The surface this binder covers is mostly two neighbouring helices on the target, with a few loop residues at the edges. It is a mixed surface: greasy patches sit beside acidic side chains and exposed backbone. The target is a putative regulator of sigma factor from Actinomycetes, possibly a single domain of it. The binder is a nanobody, which reaches its target mainly through three loops, CDR1 to CDR3.

Target sequence: MVSTEAVADPFVHPALFYRDDEDYLAGTLPFVLDGLRAAEPVAVAVPGANLRLLRTALGRDGERVRFLDMAEAGRNPGRIIPTVLRDFADRHPGGRVRIIGEPVWAGRTAAEYGPCVQHEALINLAFTGRAVTILCPYDTGGLDTDALADAWLTHPVVIEDGR

Starting nanobody: EVQLVESGGGLVQPGGSLRLSCAASGVDISNRSFGWFRQAPGKGREFVATHEIYSTIGRTNYADSVKGRFTISRDNAGNSVYLQMNSLRAEDTAVYYCLFHNFYSDPDEDGRRYWGQGTQVTVSS

The two are predicted to dock like this:
Amino acid sequence: MVSTEAVADPFVHPALFYRDDEDYLAGTLPFVLDGLRAAEPVAVAVPGANLRLLRTALGRDGERVRFLDMAEAGRNPGRIIPTVLRDFADRHPGGRVRIIGEPVWAGRTAAEYGPCVQHEALINLAFTGRAVTILCPYDTGGLDTDALADAWLTHPVVIEDGR
Amino acid sequence: EVQLVESGGGLVQPGGSLRLSCAASGVDISNRSFGWFRQAPGKGREFVATHEIYSTIGRTNYADSVKGRFTISRDNAGNSVYLQMNSLRAEDTAVYYCLFHNFYSDPDEDGRRYWGQGTQVTVSS
């Protein structure tokens, strides 16, 4: 059998490239529901419109999910890792934790963008060896070529068009 | 001053091979992720291959359309990156761009992207 390099680091950091609400839900709903089914803690920190979309789609299942609006929780990009991501993961030390984190969206200012992409790269170091899965959505319709290229450079796996 | 010098593009028949090079000066590539992207006429720029270094194991990723045919590599001593393209097809025709980015630099230093100016690859009988 071929090498098991994936087992060497339990941290998983995929990007989800989505074009519209259908792609967004196709990638995010199974991620959340699979986590809930496996009794894994789930957090969702995404901008308000996508937060409402996913919360509505989850219905009562959303009662078991921690939701944060990234436009609020991530106003200072430098605090996303400690106050959103690590705080949630550290509260659940007994197993795998699932997080959807969307810190990069078309509404970010140029001044905010640099720190945001730095944090996407730093996540890979901050969570090395941790049983954490962080799925990072990127809006291919709203983000420019540079932002999407940066996503490819900071994520080992990219899921396109919902799958 | 950063300079990226791309070479190795050209005209090649289907099934042929090319090796693209991107030599960097004014920046040390040893601690940077890099990638190759391409843009066909009338289309947006698309991912070809990347090597990210932000995890302890580093990862190389290829677009599904090029897996098994293209290989990226890095020569830190020569401050260069390469794209070996085998079994070329007409659909591989595009301008190919190399990319470097240092995401760990101080935000006040403006963690800059460096794109090459592109090299044309044309696959035609």
């Amino acid at each position: 059998m071929v090498s098991t390099e994936a087992v060497a680091d339990p941290f998983v950091h995929p990007a989800l490239f989505y074009r519209d609400d259908e792609d967004y839900l196709a990638g995010t709903l199974p991620f959340v529901l699979d986590g809930l089914r496996a009794a894994e803690p789930v957090a969702v920190a995404v901008p308000g419109a996508n937060l409402r979309l996913l919360r509505t789609a989850l219905g009562r299942d959303g009662e078991r999910v921690r939701f944060l609006d990234m436009a609020e929780a991530g106003r200072n990009p430098g605090r996303i890792i400690p106050t959103v991501l690590r705080d949630f993961a550290d509260r659940h030390p007994g197993g795998r934790v699932r997080i959807i984190g969307e810190p990069v969206w078309a509404g970010r200012t140029a001044a905010e963008y640099g720190p945001c992409v730095q944090h996407e790269a730093l996540i890979n170091l901050a969570f090395t060896g941790r049983a954490v899965t962080i799925l990072c959505p990127y809006d291919t319709g709203g983000l420019d070529t540079d932002a999407l290229a940066d996503a490819w450079l900071t994520h080992p796996v990219v899921i396109e068009d919902g799958r | 001053e950063v300079q990226l010098v791309e070479s190795g593009g050209g005209l090649v028949q289907p099934g042929g091979s090319l090796r693209l090079s991107c030599a960097a000066s004014g920046v040390d590539i040893s601690n940077r992720s890099f990638g190759w992207f391409r843009q066909a006429p009338g289309k947006g720029r698309e991912f070809v291959a990347t090597h990210e270094i932000y995890s302890t194991i580093g990862r190389t990723n290829y677009a599904d359309s090029v897996k098994g045919r293209f290989t990226i590599s890095r020569d830190n001593a020569g401050n260069s990156v390469y794209l070996q393209m085998n079994s070329l097809r007409a659909e591989d025709t595009a301008v190919y761009y190399c990319l470097f980015h240092n995401f760990y630099s101080d935000p006040d230093e403006d963690g800059r992207r460096y794109w090459g100016q592109g090299t044309q690859v044309t696959v035609s009988s």

Numbering simply counts along each chain, so it won't match standard antibody schemes. All structures and binding effects here are computed estimates, and only experiments could confirm them.

On the target, the first helix runs through Val117, Ala121 and Leu125, and the second through Asp146, Asp150 and Leu153. Each variant below is built on the working design, meaning the best one so far.

### Variant 1: Phe103 to Trp, Arg113 to His

Both replacements are in CDR3. Phe103 packs against the target's Val117, Ala121, Leu153 and Thr154, and its backbone hydrogen-bonds to Gln118. Arg113 forms salt bridges with Asp146 and Asp150.

The predicted effect of the pair is unfavorable for binding, so the working design stays as it was. The model can't place this variant reliably, so there are no new contacts to read. One plausible factor is that histidine carries less positive charge than arginine to offer two aspartates.

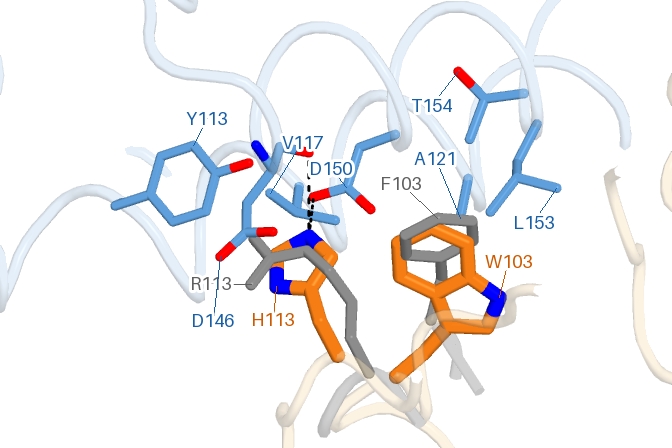
Close-up of Phe103 to Trp and Arg113 to His near target residues Val117, Asp146, Asp150 and Leu153, with the old side chains gray, the new ones orange and the target blue. Each close-up shows one of several predicted models, with close polar atoms joined by dashes; some don't hold up in repeat predictions, and the text doesn't count them.

### Variant 2: Gly111 to Pro

This is a single replacement in CDR3. Gly111 has no steady contact with the target.

The variant is computed to be affinity-lowering, and it is set aside. Its pose is too uncertain to interpret, and the old contacts don't explain the drop. Proline restricts the backbone far more than glycine does, which may not suit this version of the loop.

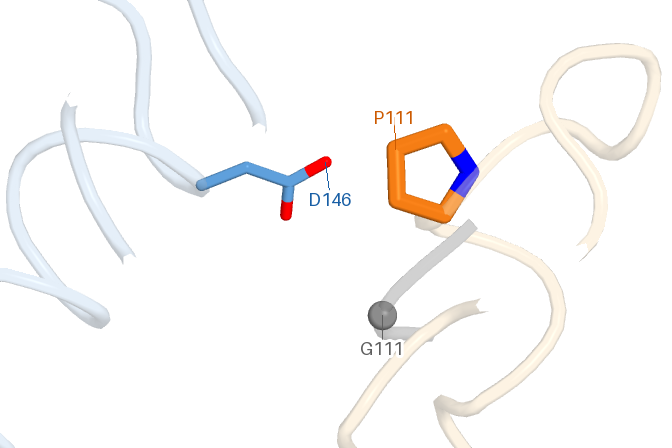
Close-up of Gly111 to Pro near target residue Asp146, with the variant laid onto the earlier design's pose.

### Variant 3: Phe34 to Thr, Thr56 to Tyr, Phe103 to Tyr, Pro107 to Arg

Phe103 is the main contact here, in the greasy patch described above. The other three only graze the target: Phe34 (CDR1) at Leu153, Thr56 (CDR2) at Asp9 and Thr128, and Pro107 (CDR3) at Gln118.

Were the binder to take on all four, the predicted result would be a loss of binding. The working design is unchanged. No trustworthy pose comes back, and the four effects can't be separated. Tyrosine does add a polar hydroxyl where Phe103 meets mostly nonpolar side chains, which may contribute.

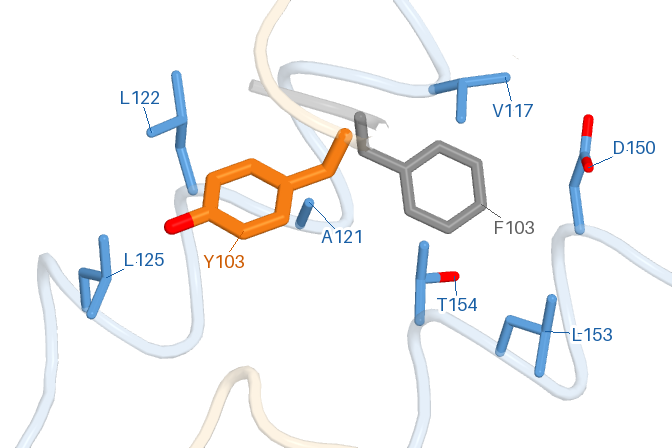
Close-up of Phe103 to Tyr near target residues Val117, Ala121, Leu125, Leu153 and Thr154.

### Variant 4: Ser33 to Ile, Glu52 to Arg, His101 to Phe, Tyr104 to His

Ser33 (CDR1) packs on the target's Leu153, and Glu52 (CDR2) lightly touches Asn124, Leu153 and Pro156. In CDR3, His101 packs on Val117, and Tyr104 on Leu122 and Leu125.

The affinity flag for this set is predicted to be down, so nothing carries forward. The modelled placement is again unreliable. Histidine is more polar than tyrosine, perhaps a poorer partner for two leucines, but any of the four could be responsible.

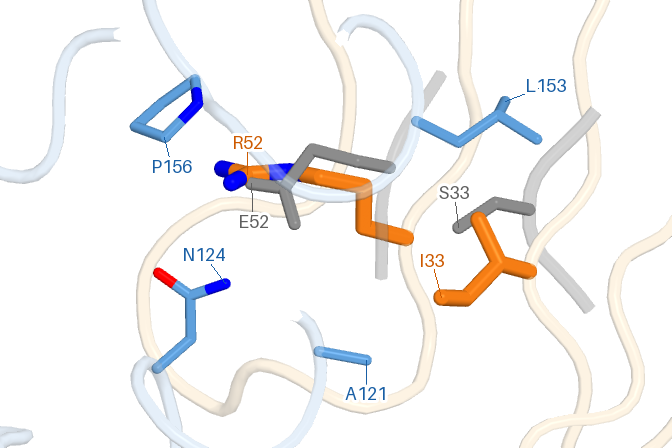
Close-up of Ser33 to Ile and Glu52 to Arg near target residues Ala121, Asn124, Leu153 and Pro156.

### Variant 5: Ser33 to Ala, Tyr54 to Phe

Ser33 packs on the target's Leu153. Tyr54, in CDR2, packs on Ala121, Asn124 and Thr154.

The predicted effect is favorable for binding, and both replacements join the working design. Ala33 touches Leu153 only lightly, while Phe54 keeps all three of the old partners. Each replacement removes a hydroxyl, so a less polar contact surface may be what helps. The pair was modelled together, so neither gets sole credit.

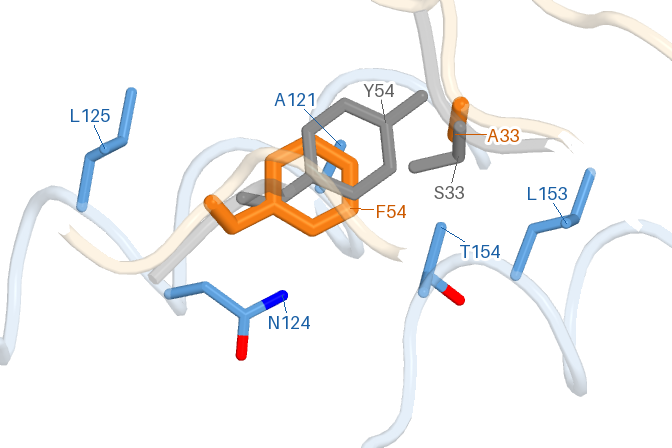
Close-up of Ser33 to Ala and Tyr54 to Phe near target residues Ala121, Asn124, Leu125, Leu153 and Thr154.

### Variant 6: Thr50 to Gly, Phe103 to Ile, Asp106 to Asn, Arg113 to Val

Thr50 (CDR2) packs on the target's Trp152 and Leu153. Phe103 and Arg113 keep their greasy patch and their aspartate salt bridges. Asp106, in CDR3, has no steady contact.

This variant is computed to be strongly affinity-lowering, and the working design stands. The pose can't be trusted. Valine has no charge with which to answer Asp146 and Asp150, a likely part of the cost, though the other three changes blur the picture.

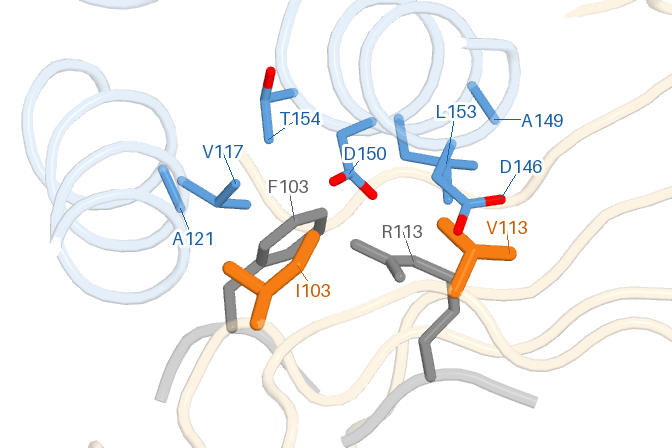
Close-up of Phe103 to Ile and Arg113 to Val near target residues Val117, Ala121, Asp146, Asp150 and Leu153.

### Variant 7: Glu52 to Gln

Only one residue changes. In the working design, Glu52 lightly touches the target's Leu153.

Were the binder to take on this replacement, the predicted result would be a large improvement in binding. Gln52 is carried forward, and here the credit belongs to one residue. Its side chain now hydrogen-bonds to the backbone of Trp152, Leu153 and His155. Glutamine can probably make these bonds without the cost of burying a negative charge. His101 also gains packing on Asp150, while Arg45 loses Thr145 and Asn61 loses its packing on Pro156.

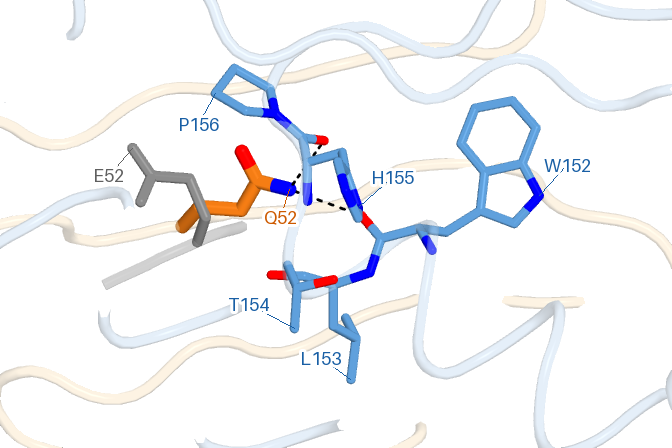
Close-up of Glu52 to Gln near target residues Trp152, Leu153, Thr154, His155 and Pro156.

### Variant 8: Leu99 to Gly, Phe103 to Tyr

Leu99 (CDR3) packs on the target's Ala149 and Leu153. Phe103 still packs on Val117, Ala121, Leu153 and Thr154, with its backbone bonded to Gln118.

The affinity flag is predicted to be sharply down, and the working design is kept. Gly99 only brushes Leu153. Tyr103 packs on Ala121 and Leu125, but loses its other partners and the backbone bond. The whole pose shifts, and Trp115 drops its hydrogen bond to Asp146. Glycine has no side chain to replace leucine's greasy contact, a probable contributor.

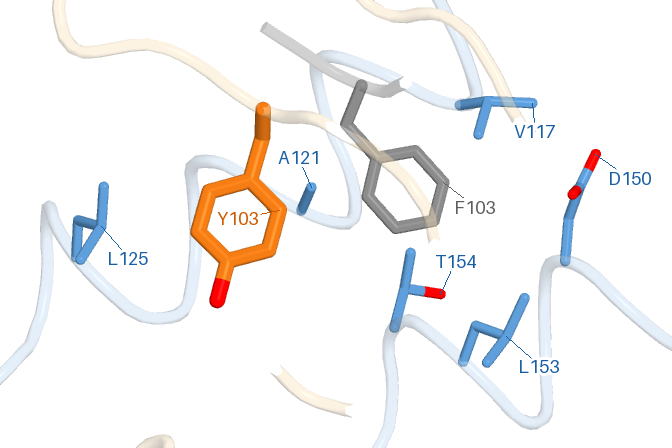
Close-up of Phe103 to Tyr near target residues Val117, Ala121, Leu125, Leu153 and Thr154.

### Variant 9: Ser55 to Gly, His101 to Met

Ser55 (CDR2) lightly touches the target's Leu125 and Thr128. His101 packs on Val117 and Asp150.

The predicted effect is unfavorable for binding, so neither replacement is kept. Met101 actually adds Leu153 to its partners, and Gly55 still grazes Leu125. However, the neighbouring Phe103 loses Val117 and its backbone bond to Gln118, which may outweigh the gain.

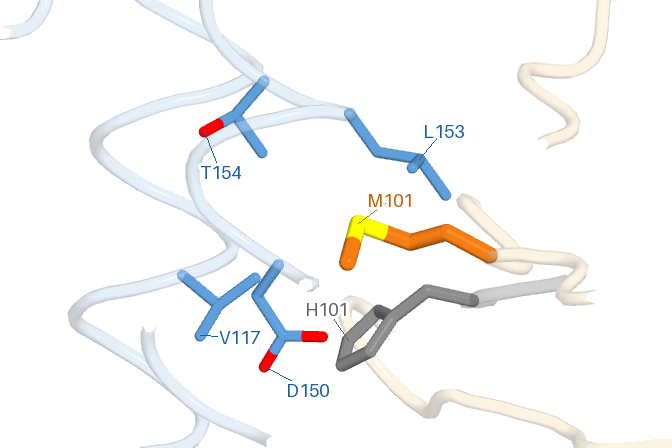
Close-up of His101 to Met near target residues Val117, Asp150, Leu153 and Thr154.

### Variant 10: His51 to Asn, Phe54 to Gln

His51 (CDR2) has no steady contact with the target. Phe54 packs on Asn124, Thr154 and Pro156.

The pair is computed to be affinity-lowering, and the working design remains. Asn51 makes no steady contact either, and Gln54 merely skims Leu125. Thr56 gains packing on Thr128. The likely problem is that glutamine is polar and lacks phenylalanine's broad aromatic ring.

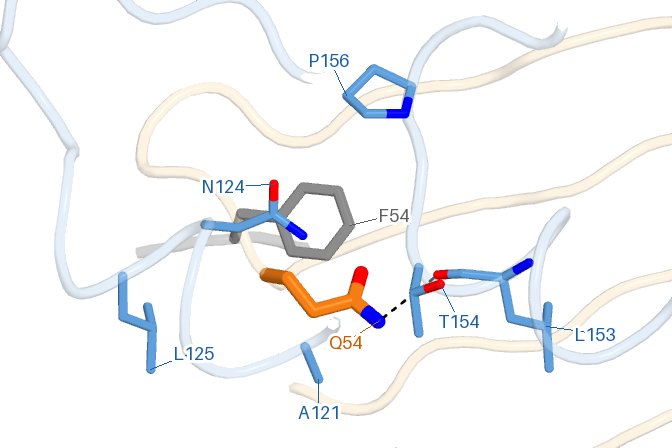
Close-up of Phe54 to Gln near target residues Ala121, Asn124, Leu125, Thr154 and Pro156.

### Variant 11: Phe54 to Tyr, Arg59 to Ser

Phe54 has the same three partners as before. Arg59, also in CDR2, packs on the target's Pro156.

Were the binder to take on both, the predicted result would be a loss of binding, and they are dropped. Tyr54 keeps only Asn124, Ser59 touches nothing steadily, and His101 loses Asp150. Serine is much shorter than arginine, which fits the lost contact at Pro156.

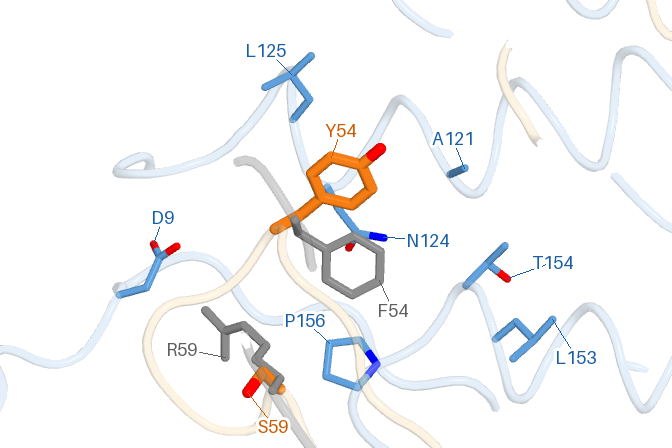
Close-up of Phe54 to Tyr and Arg59 to Ser near target residues Asp9, Asn124, Thr154 and Pro156.

### Variant 12: Ile29 to Ser, Ser55 to Gly, Asp110 to Ser, Gly111 to Pro

Ile29 (CDR1) has no steady contact, and Ser55 grazes the target's Leu125 and Thr128. In CDR3, Asp110 lightly touches the target's Ala110 and Gly114, and Gly111 lightly touches Gly114.

The affinity flag is predicted to be up, and all four replacements are carried forward. Ser110 now packs on Gly114, and Pro111 on Gly114, Val117 and Gln118. His101 gains a hydrogen bond to Asp150, while Phe103 loses Leu153 and its backbone bond. The fuller contact along the first helix may explain the gain. Pro111 alone looked harmful in the starting design, so its value seems to depend on its surroundings.

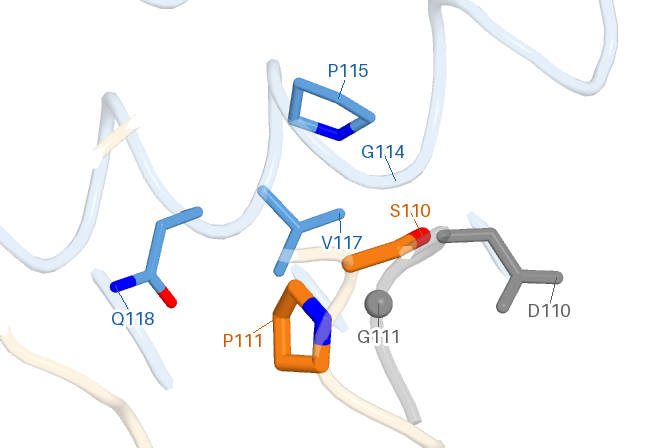
Close-up of Asp110 to Ser and Gly111 to Pro near target residues Gly114, Pro115, Val117 and Gln118, with the old binder laid onto the new pose.

### Variant 13: Gly35 to Ser, Gly55 to Leu

Both glycines make only light contact with the target: Gly35 (CDR1) with Leu153, and Gly55 with Leu125.

The predicted effect is strongly unfavorable for binding, and the working design is untouched. The new pose is not dependable enough to read. Both replacements add bulk where there was no side chain, so crowding is a reasonable guess.

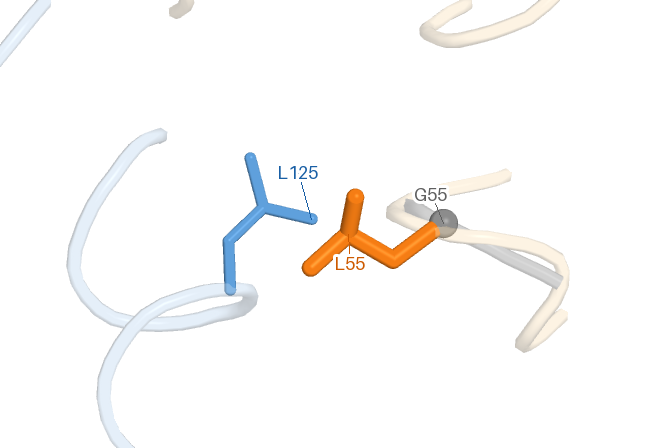
Close-up of Gly55 to Leu near target residue Leu125, with the variant laid onto the earlier design's pose.

### Variant 14: Asn31 to Ile, Phe54 to Trp, Tyr104 to Phe, Ser105 to Leu

Asn31 (CDR1) packs on the target's Leu125, and Phe54 now packs on Ala121, Asn124 and Leu125. The backbone of Tyr104 bonds to Gln118, and Ser105 (CDR3) grazes Gln118 and Leu122.

This set is computed to be roughly affinity-preserving, so the working design is retained. Trp54 holds all three partners, as another large aromatic plausibly could. Ile31, Phe104 and Leu105 make no steady contact. Ile57 gains Asp9, while His101 loses Leu153 and Pro107 loses Gly78.

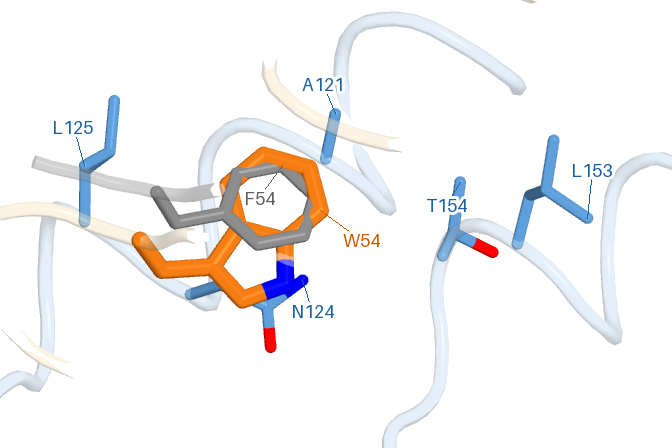
Close-up of Phe54 to Trp near target residues Ala121, Asn124, Leu125, Leu153 and Thr154.

### Variant 15: Phe34 to Leu, Phe54 to Leu

Phe34 only skims the target's Leu153. Phe54 packs on Ala121, Asn124 and Leu125.

Were the binder to take on both, the predicted result would be a large loss of binding, and neither is kept. Leu54 holds only Asn124, and Leu34 has no steady contact. Leu99 also loses Ala149, and Pro107 loses Gly78. Leucine is greasy but smaller than phenylalanine and not aromatic, which may be why it covers less.

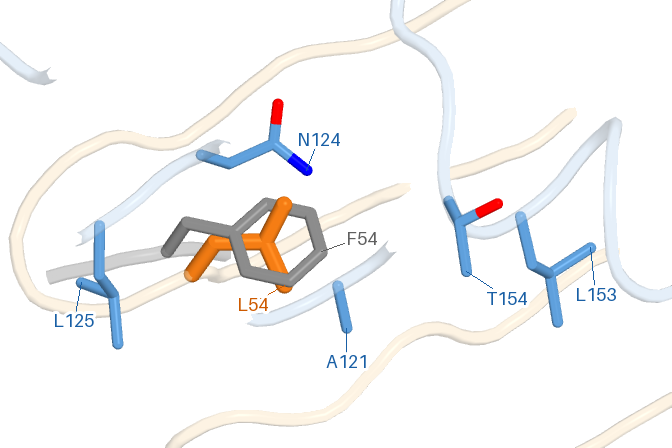
Close-up of Phe54 to Leu near target residues Ala121, Asn124, Leu125, Leu153 and Thr154.

### Variant 16: His101 to Met, Glu109 to Ala

His101 hydrogen-bonds to the target's Asp150 and packs on it and on Leu153. Glu109, in CDR3, grazes Gly114, Pro115 and Gln118.

The affinity flag is predicted to be up, and both replacements enter the working design. Met101 gives up the hydrogen bond but keeps both packing partners. Ala109 packs on Gln118, and Arg113 gains packing on Asp150. Removing Glu109's negative charge, which had no clear partner, may help. Met101 fared poorly beside Gly55 in an earlier background, so its own share is uncertain.

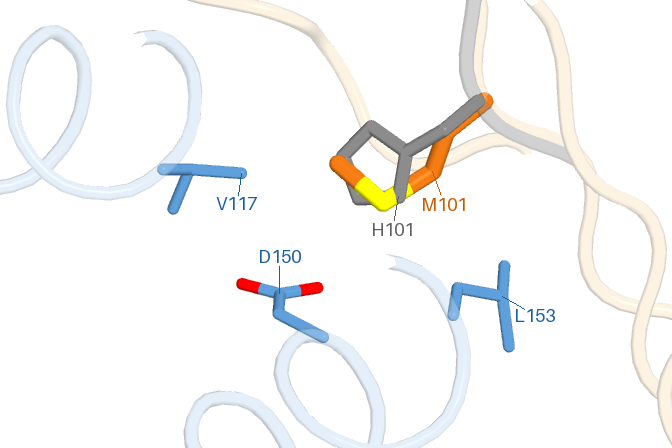
Close-up of His101 to Met near target residues Val117, Asp150 and Leu153.

### The final design

That last variant is the best overall, predicted to bind far better than the start, with a confidently modelled interface. It differs from the start by nine replacements.

Final nanobody: EVQLVESGGGLVQPGGSLRLSCAASGVDSSNRAFGWFRQAPGKGREFVATHQIFGTIGRTNYADSVKGRFTISRDNAGNSVYLQMNSLRAEDTAVYYCLFMNFYSDPDASPRRYWGQGTQVTVSS

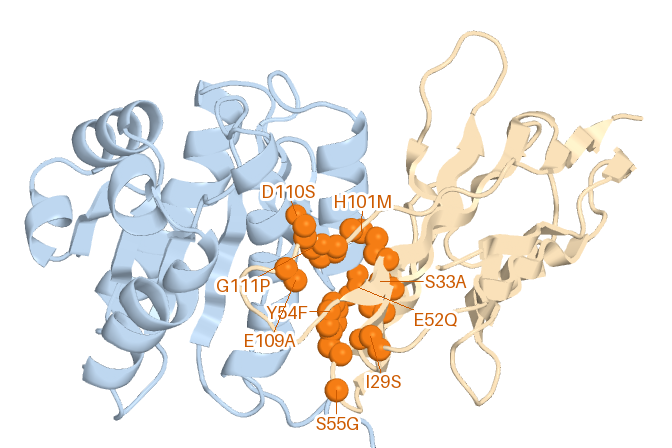
The whole final complex, with the target pale blue, the binder pale orange, and the side chains that differ from the start shown as orange spheres.

### What this target wants from a binder

The predictions favor a large aromatic at binder position 54, against the target's Ala121, Asn124 and Leu125. Phenylalanine is the best supported, and tryptophan held level within a group. Tyrosine, glutamine and leucine all appeared in weaker variants, though never alone.

Position 103 also favors phenylalanine: tryptophan, tyrosine and isoleucine each came with losses, always alongside other changes. Leu99 supplies greasy contact with Ala149 and Leu153, and glycine there looks risky.

The clearest lesson is position 52, where a neutral side chain that hydrogen-bonds to the second helix's exposed backbone is favored over glutamate. Arg113 answers Asp146 and Asp150, so keep a positive charge there. Arg59 pairs with Asp9 and packs on Pro156 in the final model, and is probably worth keeping too.

Small residues seem to suit positions 33 and 55. Along Gly114 to Gln118, the compact Ala109, Ser110 and Pro111 work together in the final design, but proline is not a safe change by itself. Avoid bulk at the CDR glycines, unpaired negative charge near the first helix, and trimming the large side chains that cover the greasy patches.